The target is a bacterial PilZ domain-containing protein: MTSEKNRRYPRVPVEIDATLCILLPEQTFQPIVKSAKIVDLSERGAMVEFHGDDSIVRELLRATRYCRLGINPGQGLPEKLIGKAVWVQPISEESGGVRCRVGLYFEEVDDAIVEQLRAYVTKRLRELAAEESQS

The starting binder is a nanobody, numbered sequentially rather than by an antibody scheme: QVQLQESGGGLVQPGGSLRLSCAASGLSIRYRFMSWYRQAPGKERELVATTGALGGSTQYADSVKGRFTISRDNAKNTVSLQMNSLKPEDTAVYYCNLDDSTWESPKQYWGQGTQVTVSS

Computed backbone of the complex, before any changes:
Amino acid sequence: MTSEKNRRYPRVPVEIDATLCILLPEQTFQPIVKSAKIVDLSERGAMVEFHGDDSIVRELLRATRYCRLGINPGQGLPEKLIGKAVWVQPISEESGGVRCRVGLYFEEVDDAIVEQLRAYVTKRLRELAAEESQS
Amino acid sequence: QVQLQESGGGLVQPGGSLRLSCAASGLSIRYRFMSWYRQAPGKERELVATTGALGGSTQYADSVKGRFTISRDNAKNTVSLQMNSLKPEDTAVYYCNLDDSTWESPKQYWGQGTQVTVSS
Repeated sequence: MTSEKNRRYPRVPVEIDATLCILLPEQTFQPIVKSAKIVDLSERGAMVEFHGDDSIVRELLRATRYCRLGINPGQGLPEKLIGKAVWVQPISEESGGVRCRVGLYFEEVDDAIVEQLRAYVTKRLRELAAEESQS
Repeated sequence: QVQLQESGGGLVQPGGSLRLSCAASGLSIRYRFMSWYRQAPGKERELVATTGALGGSTQYADSVKGRFTISRDNAKNTVSLQMNSLKPEDTAVYYCNLDDSTWESPKQYWGQGTQVTVSS
């Protein structure tokens, strides 16, 4: 592995409301649907926070699962993104469930989607850098 | 290597106040979630407060809302927890947490903990 081939994709912290659909293709069409928040975004993936439970965490750990993110229009982002859950971690127990984070890899997205994500991330990073220069 | 050093714990009477501080080194806290957790004897560790990368993500456990305030100083690379109106139930070891997770992998750093004891 050469250092130049192992570059990280730029990422930006965000707070974007989303819908997280966890796909279970081995069952009748019955996806698990959760309100979620995207908290970190890059052109290759996202970190997403949602309120779940032990059953959902077990399903995500048992097998590779595909998830669909739904994003409200007008955000400068694709309205739907399909990603593979790479990891899931419970971060705190709460009444009625567990607050969780999941890492999603955007597999097989077309070039137009990648360009839209890259443009968003680049613009947001510039905005944050401008804010930091005031410190 | 990343290190977190908590300070400010101690013995205090009910109704009193303490201010915890966490100094991070080896990694900037800017753009990362910083949290305080606590663990009382015989109990599981629980989240107390979180301050997110983008100021709008501050959250508190229900048991401490209105009494505790988390704050961050990105320039000093520190996070603090102001604890007012302390109760015996707040007695615990308090841990600082820095979340450096990305979509690729989870990664968290923990401090050693600082003891807070509230006793009449």

The site is a face of target strands bordered by loops. The binder's CDR3 lies across it, with W103 against target S42, R44, G45, A46 and Y105 and hydrogen-bonded to W87 through the backbone. Binder D99 and D100 form salt bridges with target R101 and R11, while CDR1 and CDR2 reach the target's P13 to E15 loop and the helix bearing L128 and E132. All structures and shifts in binding described here come from computation, not experiment. Each mutant is built on and compared with the reference, the best design up to that point.

The first mutant, T102M+E104G, is a far poorer predicted binder than the starting design. Binder T102 sits against target R11 and makes a backbone hydrogen bond to W87, whereas binder E104 only grazes target V86 and W87. The mutant has no reliable pose. A long methionine may crowd the interface, or glycine may loosen CDR3, but the two effects cannot be separated.

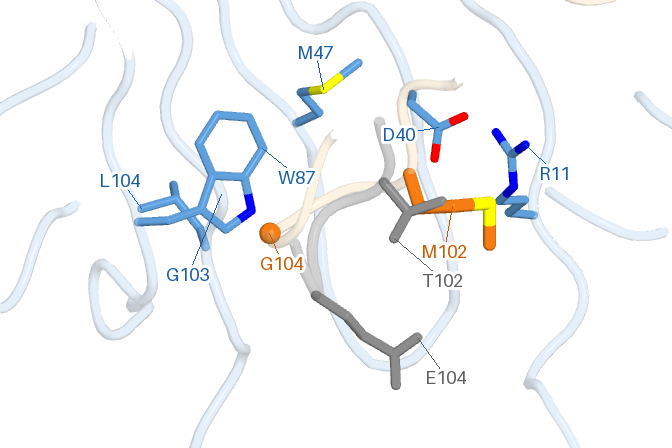
T102M+E104G on the reference pose near target R11, M47 and W87, with old side chains gray, new ones orange and target residues blue. Here and below, any dashes link polar atoms that lie close in one sampled model; the description keeps to bonds found in a majority of the models.

G56D, in CDR2, underperforms badly in silico. The glycine lies at the edge of contact with target E15, and with aspartate there the model cannot place the binder with confidence. Repulsion between neighboring carboxylates is a plausible cause.

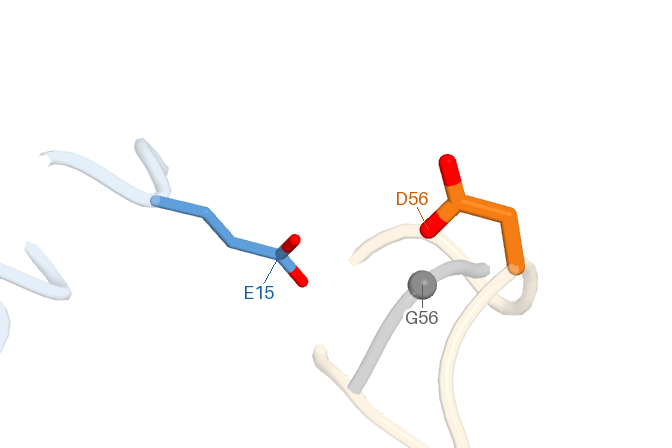
G56D on the reference pose beside target E15.

By the score, P106N is far inferior to the reference. The CDR3 proline rests on target W87, and no convincing complex emerges without it. Proline both restrains a loop and offers a nonpolar ring to an aromatic partner, and asparagine probably fails to replace either function.

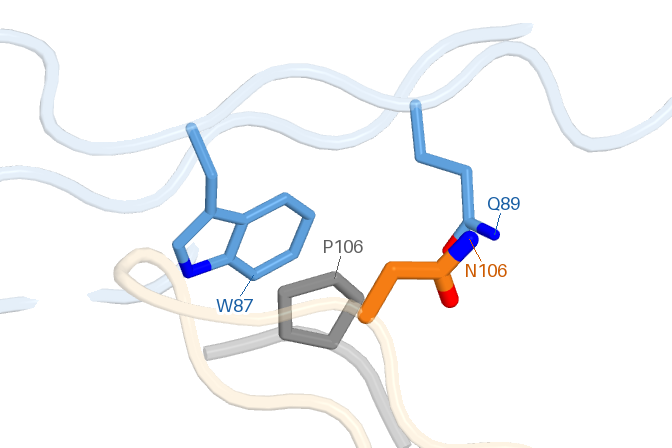
P106N on the reference pose with target W87 and Q89.

E104Y comes out about level in silico. The tyrosine trades the glutamate's faint contact with target V86 and W87 for packing against target N6, while binder S57 loses its backbone hydrogen bond to target E15. Position 104 seems able to accept a large neutral residue, but the reference stays unchanged.

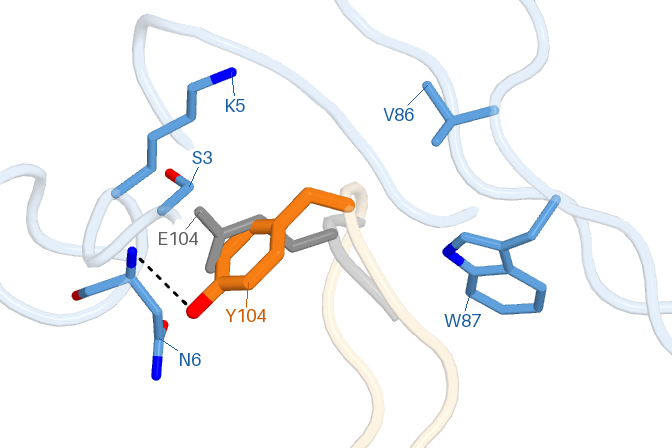
E104Y with target K5, N6, V86 and W87.

T102A+Q108H is a better predicted binder and becomes the reference. Alanine retains the packing on target R11 and the backbone bond to W87, so neither requires threonine's hydroxyl. Histidine, like glutamine, hydrogen-bonds to target Q89. What is new is a backbone hydrogen bond from binder S101 to target R11. A smaller residue at 102 might let CDR3 settle closer, though the gain belongs to the pair of changes.

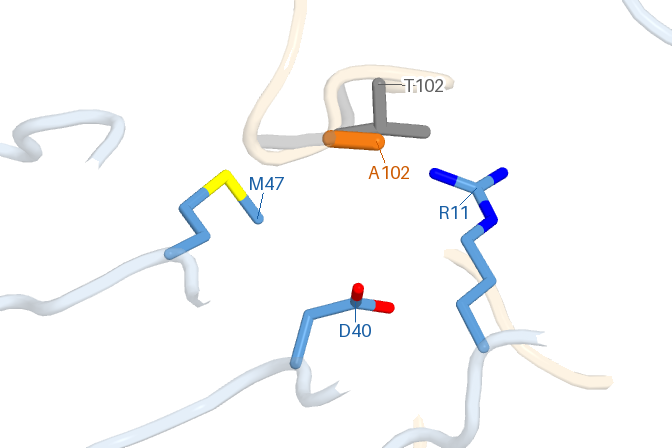
T102A with target R11, D40 and M47.

The combination L54K+P106N is far inferior by the score. It removes the CDR2 leucine's packing on target P13, V14 and E15 along with the proline's contact with target W87, and yields no dependable pose. P106N was already very damaging alone, so this says little about lysine at 54.

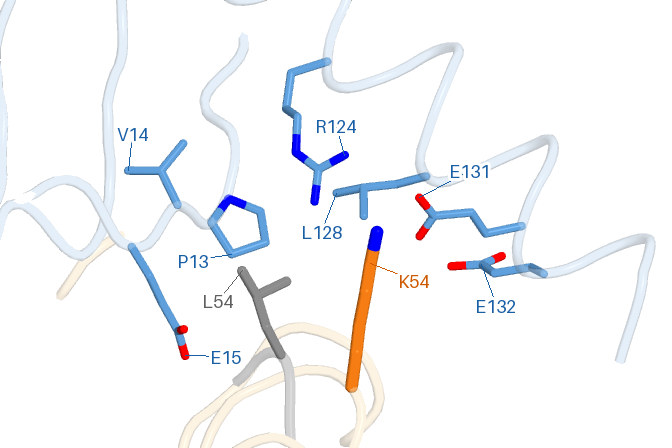
L54K on the reference pose near target P13, V14, E15 and L128.

L54G underperforms the reference in silico. Leucine covers the target's P13 to E15 stretch, while glycine keeps no lasting contact with it. The simplest reading is that this patch rewards a side chain that can bury its nonpolar surface.

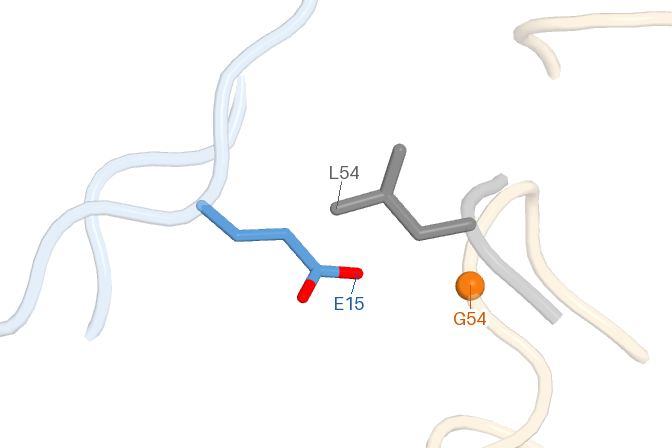
L54G beside target E15, with the earlier binder superposed on the new pose.

With R32V, the nanobody is a much poorer predicted binder, and its placement becomes uncertain. This CDR1 arginine lies close to target R11, so removing a like charge might have been expected to help. The contacts do not explain the loss; arginine may have a role in shaping the binder's loops that valine cannot fill.

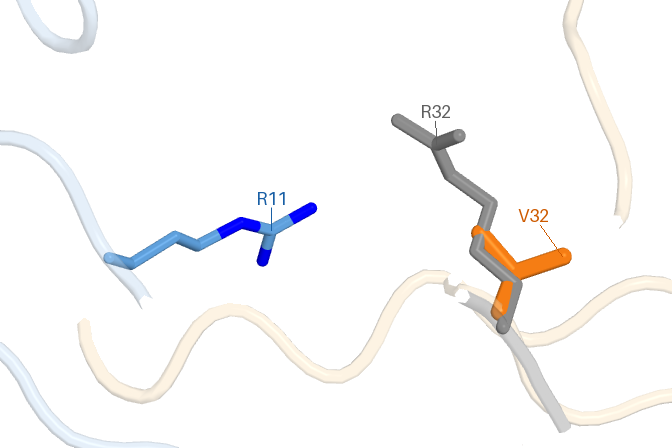
R32V on the reference pose next to target R11.

Y31G outperforms the reference in silico and is carried forward. The CDR1 tyrosine packs against target P13 and L128 and hydrogen-bonds to E132, whereas glycine merely brushes P13. Lost contacts alone cannot account for an improvement. Perhaps the ring carries a steric cost, or glycine lets the loop adopt a more comfortable conformation.

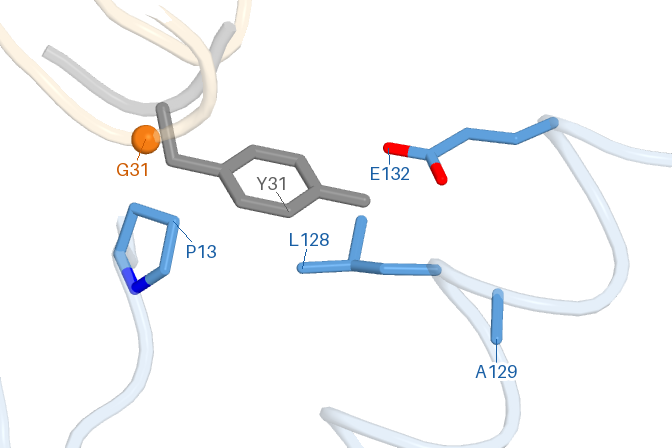
Y31G with target P13, L128, A129 and E132.

F33Q+S101G proves a far poorer predicted binder. In the reference, binder F33 lies against target V39 and R101, and binder S101 contacts target M47 and W87 while its backbone bonds to R11. The mutant gives no trustworthy pose. Losing the aromatic ring and making CDR3 more flexible could each be costly, and neither can be singled out.

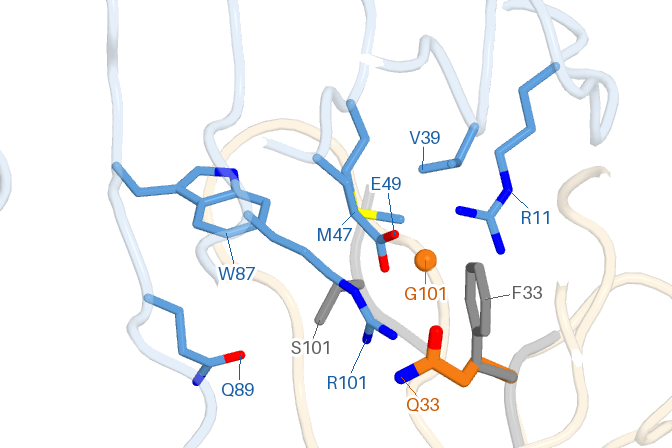
F33Q+S101G on the reference pose among target R11, V39, M47, W87 and R101.

G52S is superior by the score, and the reference now includes it. Glycine at this CDR2 position has no persistent target contact, but serine hydrogen-bonds to target E15. A hydroxyl is a good partner for a carboxylate, and the new bond, made with very little added bulk, probably accounts for the gain.

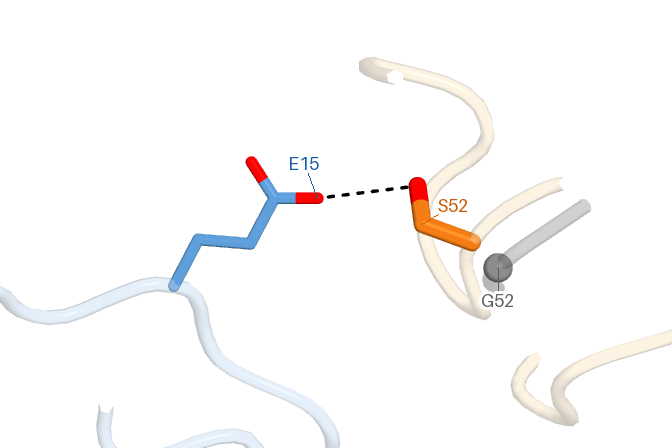
G52S with target E15.

Next door, A53E is a poorer predicted binder. Alanine lightly touches target P13, while glutamate finds no stable partner. The neighboring binder L54 also loses its packing on target P13 and L128, contacts it makes in the current reference. The larger, charged side chain appears to disturb the seating of CDR2.

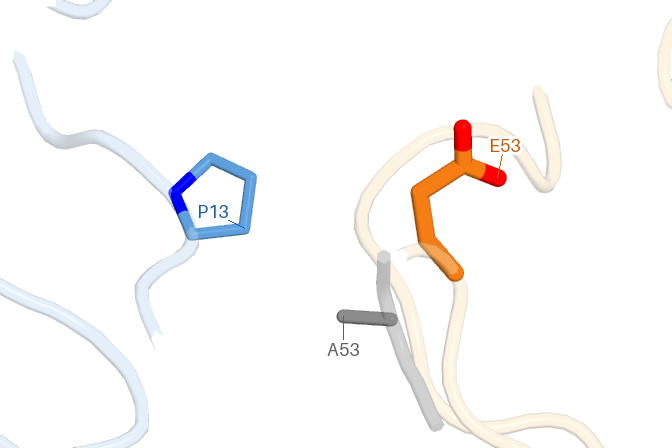
A53E with target P13.

R32Y underperforms by a wide margin in silico, with no well-defined complex. In the current reference, binder R32 is still near target R11 but also forms a salt bridge with target E4, which tyrosine cannot reproduce. That bridge was not evident when valine was tried, so it may be only part of the explanation. Both results suggest a need for arginine's flexible reach or its charge.

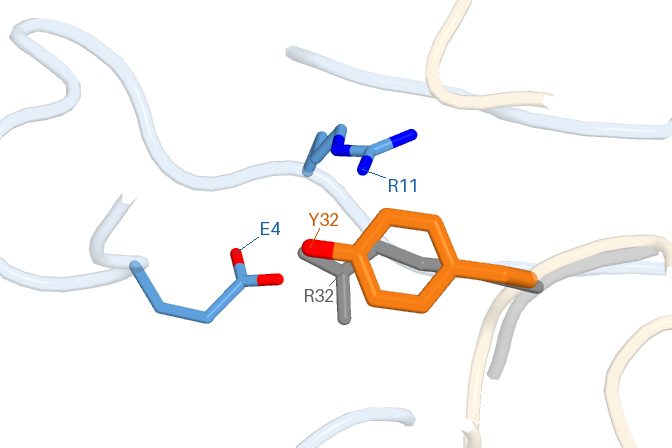
R32Y on the reference pose with target E4 and R11.

G56N is about equal to the reference by the score and is not retained. Asparagine skims target E15 much as glycine does, although binder S52 loses its hydrogen bond to that glutamate. Since asparagine is nearly the same size as aspartate, the earlier penalty at 56 probably reflects charge, with the caveat that the two were tried on different references.

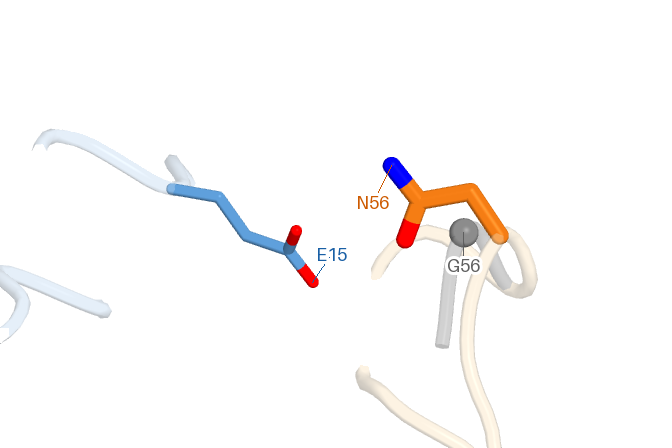
G56N with target E15.

The double mutant S52Q+S105M is inferior by the score. Glutamine at 52 gives up the hydrogen bond to target E15 for glancing contacts with E15 and E49. In CDR3, methionine at 105 touches target W87 as lightly as serine does. Glutamine may be too long to reproduce serine's geometry, but a cost from methionine cannot be excluded.

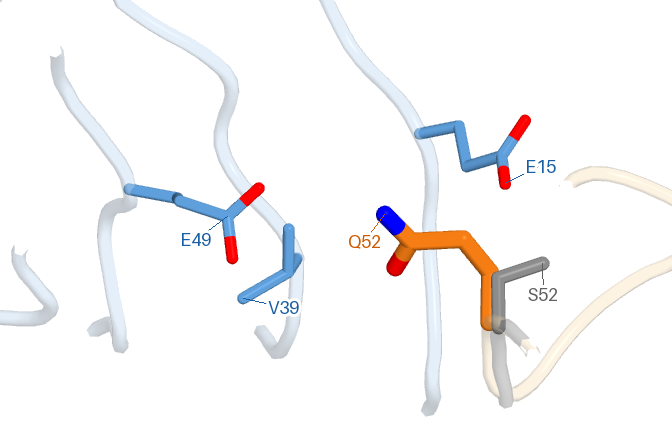
S52Q with target E15, V39 and E49.

The best design overall carries Y31G+G52S+T102A+Q108H. It is a far better predicted binder than the starting nanobody, and its interface is modelled with confidence.

Its sequence is: QVQLQESGGGLVQPGGSLRLSCAASGLSIRGRFMSWYRQAPGKERELVATTSALGGSTQYADSVKGRFTISRDNAKNTVSLQMNSLKPEDTAVYYCNLDDSAWESPKHYWGQGTQVTVSS

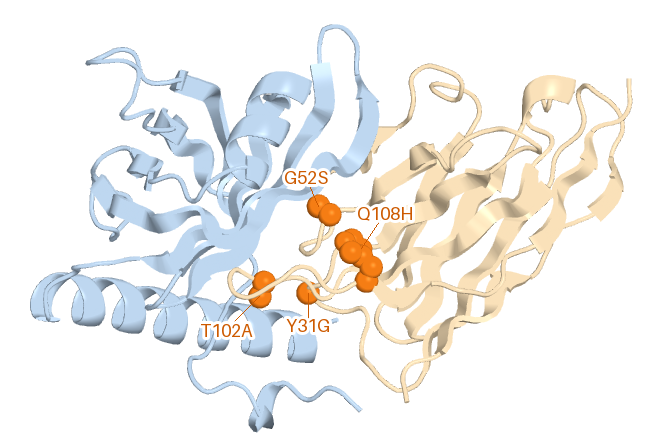
The whole final complex, with the target pale blue, the binder pale orange and the side chains that differ from the start as orange spheres.

The predictions favor a binder whose CDR3 fits closely around target W87 and R11, with serine at 101, backbone hydrogen bonds from 101 to 103, and proline at 106. Alanine at 102 and histidine at 108, facing target Q89, are favored as a pair. Binder W103 supplies broad aromatic packing, and D99 and D100 meet target R101, R7 and R11, though these three binder residues were never varied. Binder E104 also pairs with target R7 in the final model, but accepted tyrosine earlier.

Outside CDR3, the predictions favor glycine over tyrosine at binder position 31, arginine at 32 near target E4, a short hydrogen-bond donor at 52 for target E15, and leucine at 54 against target P13 to E15 and L128. Binder F33, on target V39 and R101, is worth keeping, although it was changed only in combination. They argue against acidic residues at 53 or 56, stripping the side chain from 54, and replacing R32 or P106.